The nanobody covers a patch of an Acidimicrobiales acyl dehydratase where helices and loops present a largely hydrophobic surface. An aspartate and an asparagine form a polar edge to the patch, which also takes in the end of a strand and the loop after it, a stretch carrying arginine, leucine, glycine and proline.

Target sequence: MILTPIPASEVGPISRRSVALFGDAVGDHNPVHFDPEFARRAGLPDTVVHGPLTVALVVDRLVEEFGAERLLNIDVRLRGPVFPGDRLTVEPRAFGEADRGVAVCRANGDEVATAIVILAGDPDQ

Starting nanobody: QLQLVESGGGLVQAGGSMRLSCAASRNVFMHTTGWHRQAPGKQRELVAKIFFQLPEYADSVKGRFTISRDNTKNTVYLQMNSLKVEDTAVYYCAARASTTGKEYWGQGTQVTVSS

Folding the sequences together gives this model.
Amino acid sequence: MILTPIPASEVGPISRRSVALFGDAVGDHNPVHFDPEFARRAGLPDTVVHGPLTVALVVDRLVEEFGAERLLNIDVRLRGPVFPGDRLTVEPRAFGEADRGVAVCRANGDEVATAIVILAGDPDQ
Amino acid sequence: QLQLVESGGGLVQAGGSMRLSCAASRNVFMHTTGWHRQAPGKQRELVAKIFFQLPEYADSVKGRFTISRDNTKNTVYLQMNSLKVEDTAVYYCAARASTTGKEYWGQGTQVTVSS
Repeated sequence: MILTPIPASEVGPISRRSVALFGDAVGDHNPVHFDPEFARRAGLPDTVVHGPLTVALVVDRLVEEFGAERLLNIDVRLRGPVFPGDRLTVEPRAFGEADRGVAVCRANGDEVATAIVILAGDPDQ
Repeated sequence: QLQLVESGGGLVQAGGSMRLSCAASRNVFMHTTGWHRQAPGKQRELVAKIFFQLPEYADSVKGRFTISRDNTKNTVYLQMNSLKVEDTAVYYCAARASTTGKEYWGQGTQVTVSS
């Protein structure tokens, strides 16, 4: 790895209240987010957190780490479902040569997101 | 940004089977993904869609077609059994983002069922 790794950190726990407020704010009323019985029929252990909410939380954590003026680009990719009550680990991960990134995992080790970050002062990519 | 590429179409005799694949350029676990088809002179119609482990099928294909998704390969499949001449159509892969409602479509793959 050529670039200094992003320090490890944590996001969450993600509350059911936050999920409800987010759904209302964006107008996403899919029952998979608020109806536990629907979620169980869909094969999920619980209602699922909106993908964009997970993205926002990861971005917020990275902005807290580096400050907005240093962050030139963040590419977050969702990999799996997140559930209310989850605490997510944000661990450094290289995804290619000269990449600076993180893997975002649930406590059980399930990877739910990855992000690649470009900071001011990084070598021209 | 989400690209969908279909494969697996072709010519098959009535009563035969065929499996279509749709490779997504990004993970689609939060999308409703599925297949539509358009026969000559007809409107495009839903064939099957899947959201997590909840599939839905058009009445005309129930019991004959099975939709599935492999999250490790970002691929949606349509297993088509007991094919009939009326199944002849261009089959399109589609994905719809749950929050924004944005739809993404493949270019389609031809399925021709001969008698």

Residues are numbered sequentially along each chain, not by an antibody scheme. At the start, the binder's CDR1 lies along target residues R77 to P81 and reaches V48. CDR2 covers target N30, V32, F38, R41, A42 and L44, and CDR3 meets target V26, D28 and P52. Nothing here was measured: structures and outcomes alike are computed predictions. Each mutant is made from, and compared with, the best design so far, called the parent.

Q53F and L54F put aromatic rings at adjacent CDR2 positions. In the parent, Q53 rests against target A42 and shares a backbone-to-backbone hydrogen bond with it, while L54 sits against target F38, R41 and A42. The mutant is expected to be a weaker binder. It cannot be placed reliably on the target, so its contacts are unknown. The rings may be too bulky for this helical surface, though neither mutation can be singled out.

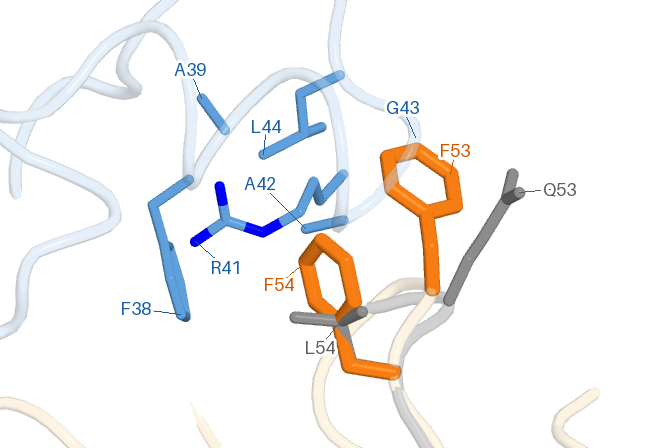
Q53F and L54F, superposed on the parent's pose near target F38, R41 and A42, with old side chains in gray, new ones in orange and target residues in blue. The close-ups each come from a single predicted structure, whose polar contacts are dashed; the text goes by what most predictions agree on, which may be fewer bonds.

R96K and T99S both fall in CDR3. Binder R96 has no lasting contact with the target, whereas T99 lies against target V26, D28 and P52 and hydrogen-bonds to D28. Predicted binding is about the same, and the parent is kept. K96 also stays clear of the target, and S99 only grazes D28, which suggests that the threonine's methyl group and hydrogen bond contribute little overall.

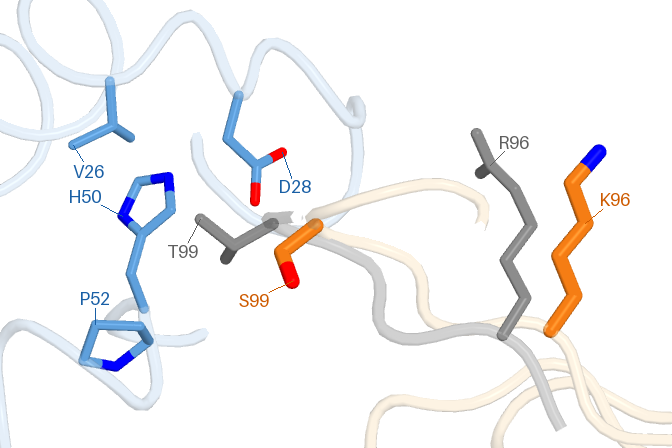
R96K and T99S, with target V26, D28, H50 and P52.

N27S shortens a CDR1 residue that brushes target L78 and R79, and F52Y adds a hydroxyl to the CDR2 ring lying against target V32, A42 and L44. Together they are expected to give a much weaker binder. No dependable binding arrangement emerges, and the loss could come from either mutation or from the pairing.

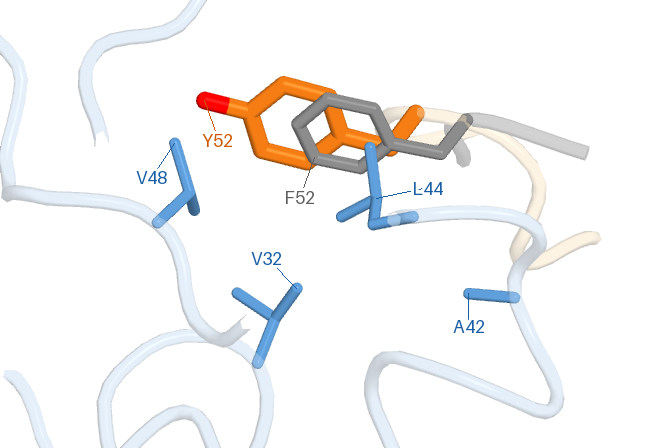
F52Y, with target V32, A42, L44 and V48.

F29N replaces the CDR1 phenylalanine that lies across target L78, R79, G80 and P81 with a small polar amide. A weaker binder is expected, and its position on the target is uncertain. Glycine and proline offer a surface that suits a flat nonpolar ring, and asparagine probably covers it poorly while being costlier to remove from water.

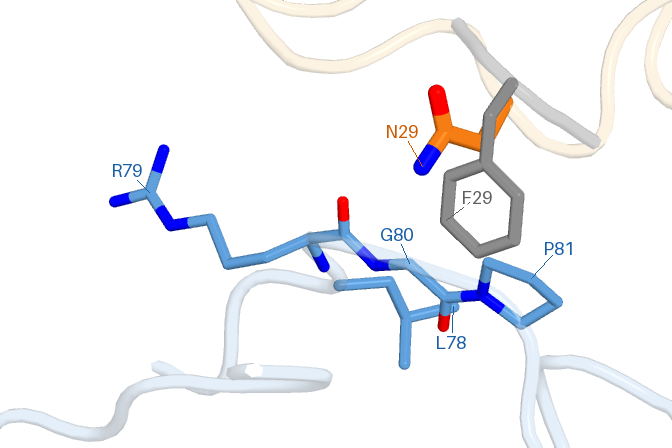
F29N, superposed on the parent's pose beside target L78, R79, G80 and P81.

T33V is combined with T99S. Binder T33, in CDR1, makes no consistent target contact, while T99 touches target V26, D28 and P52 and hydrogen-bonds to D28. This mutant is expected to be a stronger binder and becomes the parent, carrying both mutations forward. V33 remains out of contact, S99 rests on target P52, and binder N27 gains a hydrogen bond to the backbone of target R79. Since T99S brought no gain alongside R96K, valine may be helping indirectly by adjusting CDR1, but it is not tested alone.

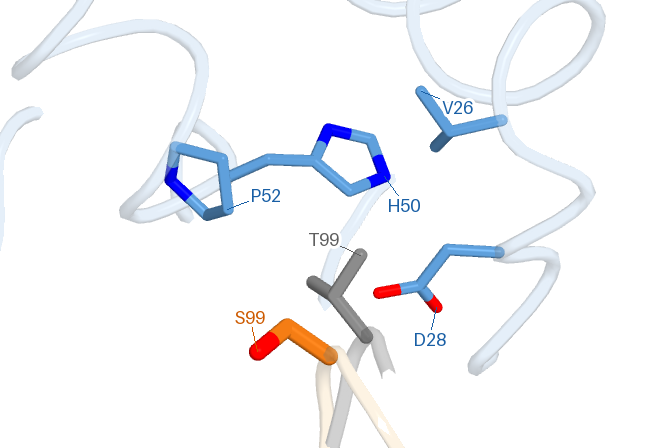
T99S, with target V26, D28, H50 and P52.

S98R puts a long, positive side chain in CDR3, where serine lightly touches target D28 and N30. The expected result is a weaker binder. R98 does form a salt bridge with target D28 and lies against N30, but binder F51 loses the contact it has with target F38 in the parent. Accommodating the arginine may disturb CDR2 packing that is worth more than the new charge pair.

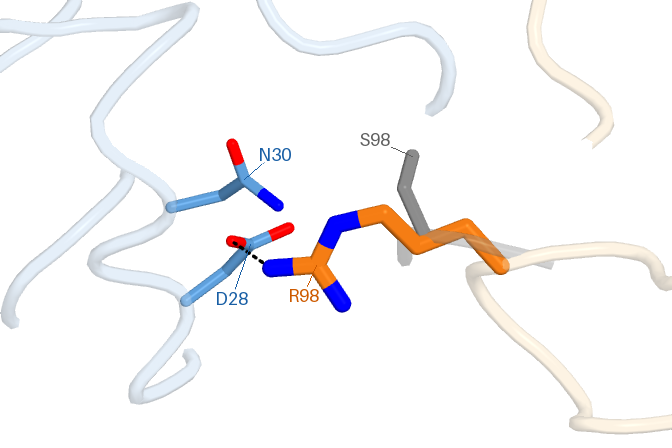
S98R, with target D28 and N30.

F52Y is paired with K102Q. Binder F52 sits against target V32, A42 and L44, and K102, in CDR3, has no persistent partner on the target. The mutant is expected to be a far weaker binder, with no well-defined placement. F52Y is shared with the N27S mutant, but it has a companion in each case, and even a residue outside the interface can affect loop shape. The contacts do not settle the cause.

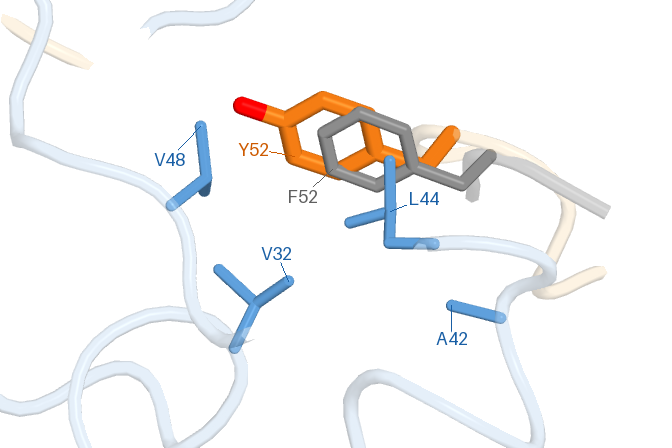
F52Y beside target V32, A42, L44 and V48.

F51L and Q53I bring branched aliphatic side chains into CDR2. The parent's F51 contacts target N30, V32 and F38, and Q53 makes its backbone hydrogen bond to target A42. A much weaker binder is predicted, and no trustworthy contacts can be read from it. Leucine may fail to fill the ring's space, or isoleucine, which branches close to the main chain, may strain the backbone geometry that the hydrogen bond needs.

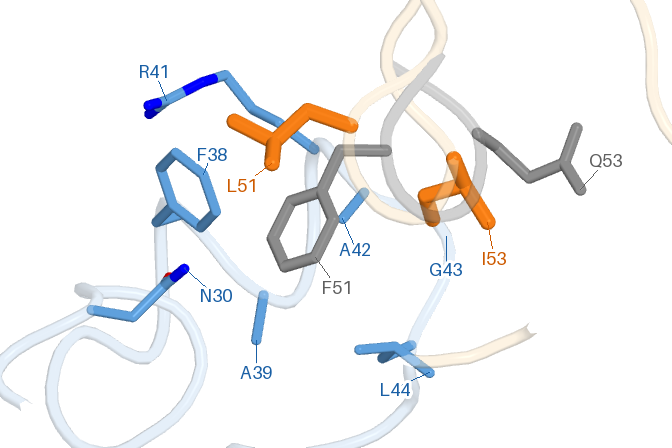
F51L and Q53I, superposed on the parent's pose near target N30, F38, R41 and A42.

S98E introduces a negative charge at the serine that skims target D28 and N30. The mutant is expected to bind about as well as the parent, which stays in place. E98 hydrogen-bonds to target N30. That gain may be offset by the nearby negative charge of target D28, or by the cost of pinning down a flexible side chain.

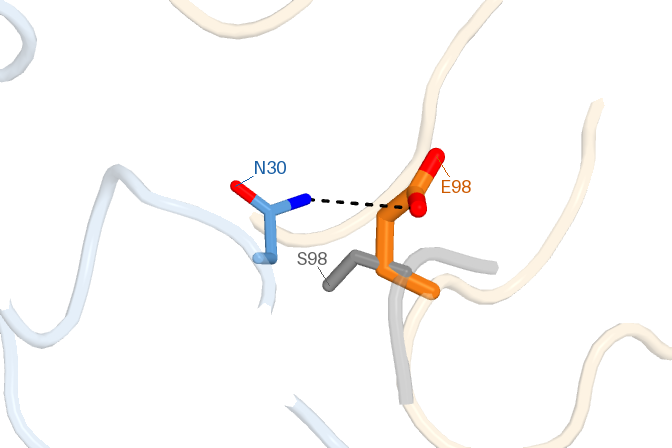
S98E, with target N30.

R26L removes a CDR1 arginine that lies against target R77 despite their like charges, and S98Y puts a large ring where serine just reaches target D28 and N30. This combination is expected to be a far weaker binder. It has no settled position on the target. Any relief of charge repulsion seems to be outweighed, perhaps by lost arginine packing or by crowding around the tyrosine.

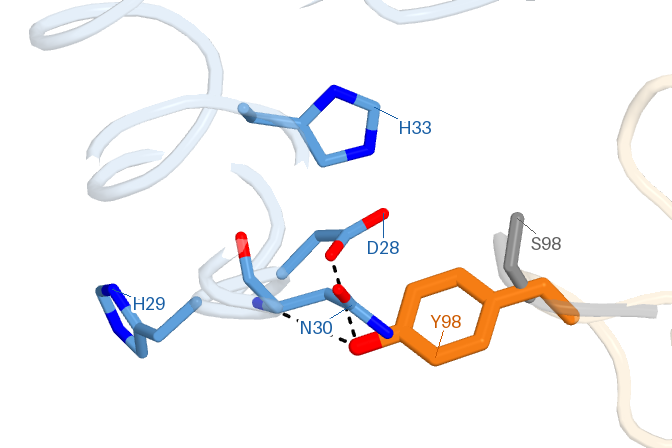
S98Y, with target D28, H29, N30 and H33.

M30L changes the CDR1 methionine that touches target V48, while S98H replaces the serine at the edge of target D28 and N30. The prediction is for a much weaker binder, whose docking is unresolved. Branched leucine and ring-bearing histidine each impose a new shape, and either could fit poorly, but their effects cannot be separated.

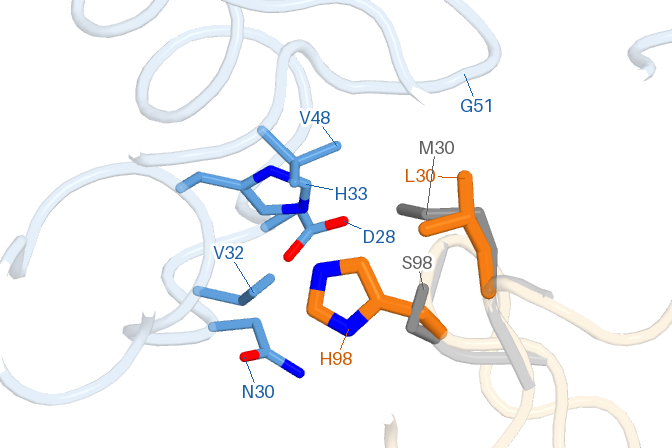
M30L and S98H, superposed on the parent's pose near target D28, N30, V32 and V48.

F29W and F51Y enlarge two of the binder's rings. F29 covers target L78 through P81, and F51 meets target N30, V32 and F38. The mutant is expected to be a far weaker binder and cannot be positioned with any certainty. Aromatic character alone is apparently not enough: at least one of these sites may depend on the size or nonpolar edge of phenylalanine.

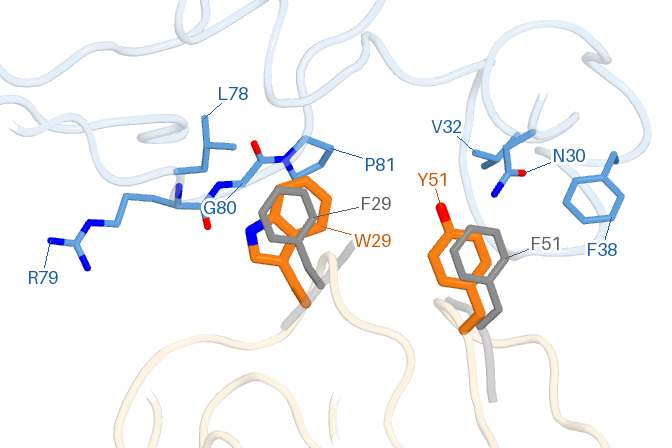
F29W and F51Y, with target N30, V32, F38 and L78 to P81.

M30V and F52V shrink two hydrophobic side chains, the methionine against target V48 and the phenylalanine against target V32, A42 and L44. A much weaker binder is expected. The modelled complex is too uncertain to show new contacts. Valine keeps the nonpolar character but may lack the reach needed at one or both positions.

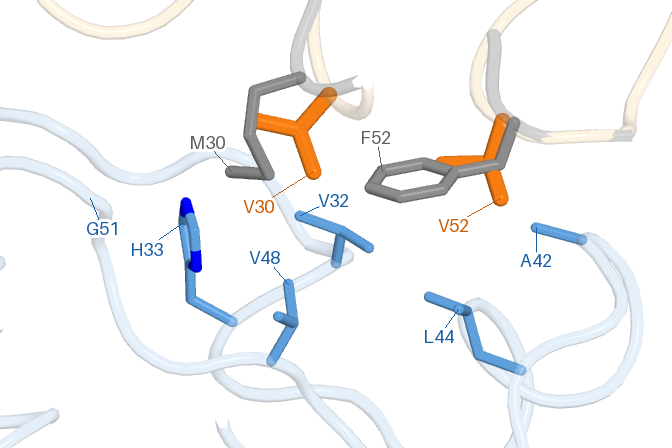
M30V and F52V, with target V32, A42, L44 and V48.

R26W and F29H both alter CDR1, where R26 lies alongside target R77 and F29 spans target L78 to P81. This mutant is expected to be a far weaker binder, and it finds no clear seat on the target. Histidine is smaller and more polar than phenylalanine, so the result agrees with F29N, although the bulky tryptophan could also be responsible.

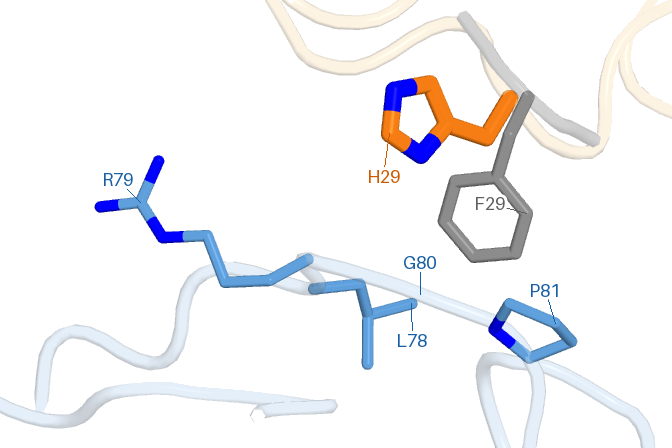
F29H, with target L78, R79, G80 and P81.

Q53R adds a charge at the residue whose backbone bonds to target A42, and L54S trims the leucine resting on target F38, R41 and A42. The pair is predicted to make a much weaker binder, with no reliable binding geometry. Loss of the leucine's hydrophobic cover is a plausible cause, and an arginine close to target R41 might add repulsion.

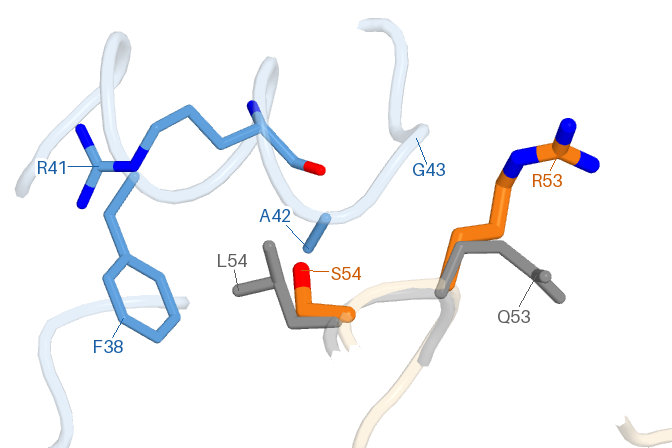
Q53R and L54S, superposed on the parent's pose near target F38, R41, A42 and G43.

F52V, on its own, removes the ring that contacts target V32, A42 and L44. The mutant is expected to be a weaker binder. V52 still touches target A42 and L44 but no longer reaches V32. CDR1 changes too: binder F29 gains target L44 while losing L78 and R79, and binder R26 stops packing against target R77. The ring therefore seems both to fill its own site and to hold the nanobody in an orientation that suits CDR1.

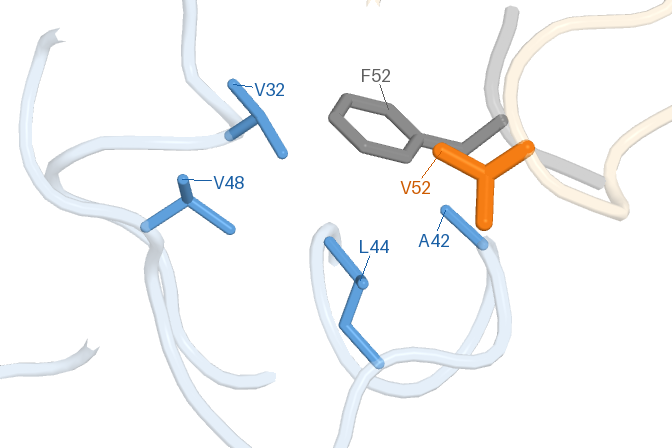
F52V, with target V32, A42, L44 and V48.

F52Y is combined with G101S. The parent's F52 lies against target V32, A42 and L44, and G101, in CDR3, has no regular target contact. A stronger binder is expected, and both mutations pass into the new parent. Y52 keeps the phenylalanine's partners, S101 stays off the target, and binder M30 now contacts target L78. Serine may restrain a loop that glycine leaves flexible, but the contacts do not clearly explain the gain. Given the large losses alongside N27S and K102Q, how a Y52 design fares depends on what accompanies it.

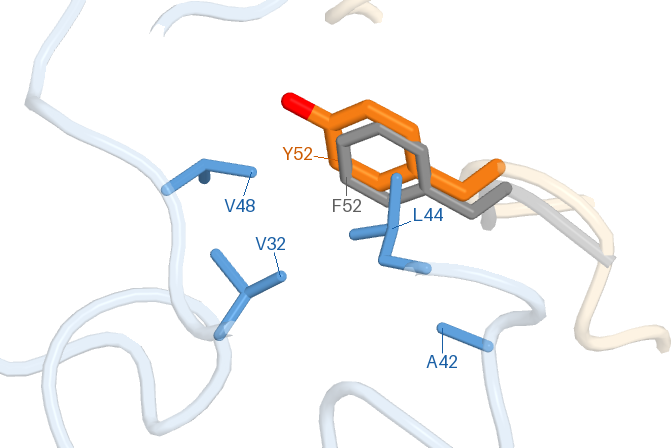
F52Y among target V32, A42, L44 and V48.

M30D replaces the methionine now resting on target L78 with a short, negative side chain. The mutant is expected to be a stronger binder and takes over as the parent. D30 makes only slight contact with target L78 and shows no salt bridge, so direct contacts do not account for the result. One possibility is that its charge eases the approach of CDR1, which carries R26, to the positive stretch around target R77 and R79.

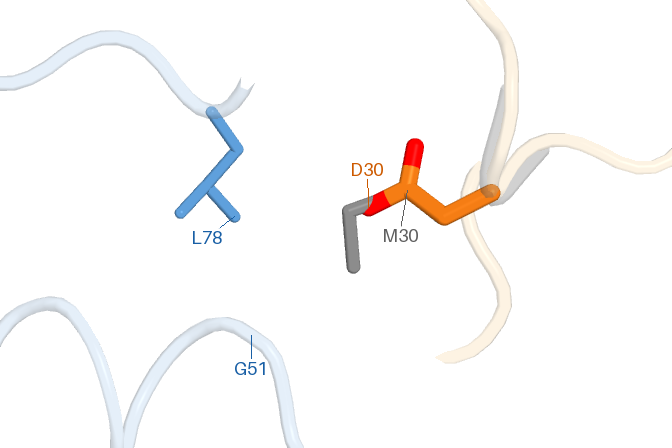
M30D, with target G51 and L78.

L54Y puts a phenol ring in place of the leucine that sits against target F38, R41 and A42. The expected outcome is a far weaker binder with no convincing placement, so leucine is retained. Tyrosine is probably too long and rigid for this spot on the helix, which would also fit the loss in the mutant containing L54F.

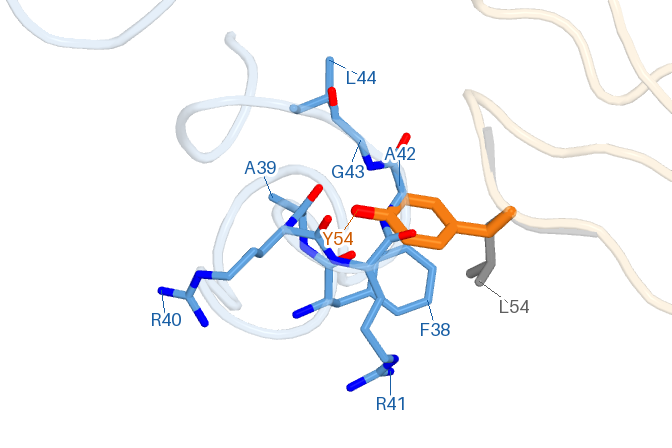
L54Y, superposed on the parent's pose near target F38, R41, A42 and L44.

The best design overall carries M30D, T33V, F52Y, T99S and G101S. It is expected to be a much stronger binder than the starting nanobody, and its interface is predicted with confidence.

Final sequence: QLQLVESGGGLVQAGGSMRLSCAASRNVFDHTVGWHRQAPGKQRELVAKIFYQLPEYADSVKGRFTISRDNTKNTVYLQMNSLKVEDTAVYYCAARASSTSKEYWGQGTQVTVSS

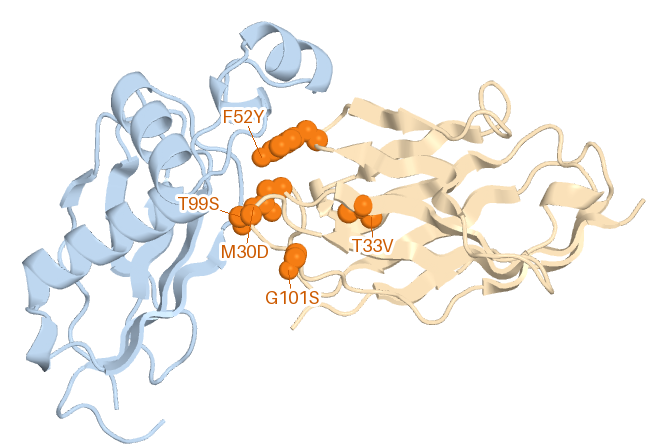
The whole final complex, with the target in pale blue, the binder in pale orange and the side chains that differ from the start as orange spheres.

The predictions favor a binder that meets this target with closely fitted hydrophobic side chains in CDR1 and CDR2. Binder F29 covers target L78 to P81, F51 meets target N30, V32 and F38, an aromatic ring at 52 spans target V32, A42 and L44, and L54 rests on target F38, R41 and A42. Single mutations argue against a small polar residue at binder position 29, a short side chain at 52 and a large ring at 54. The case for keeping F51, R26, N27 and Q53 rests only on paired mutations. R26 lies against target R77, while N27 and Q53 supply hydrogen bonds to the target backbone at R79 and A42, respectively.

Around that core, the predictions favor aspartate over methionine at binder position 30 and are compatible with serine at 98 and 99. V33 is best kept together with S99, and Y52 with S101, because those gains are seen only as pairs. Reaching for target D28 or N30 with a longer side chain at binder position 98 brings no predicted benefit, even when a salt bridge or hydrogen bond forms. The favored approach is to preserve the shape of the hydrophobic core, explore the residues around it, and avoid new contacts that come at the expense of its packing.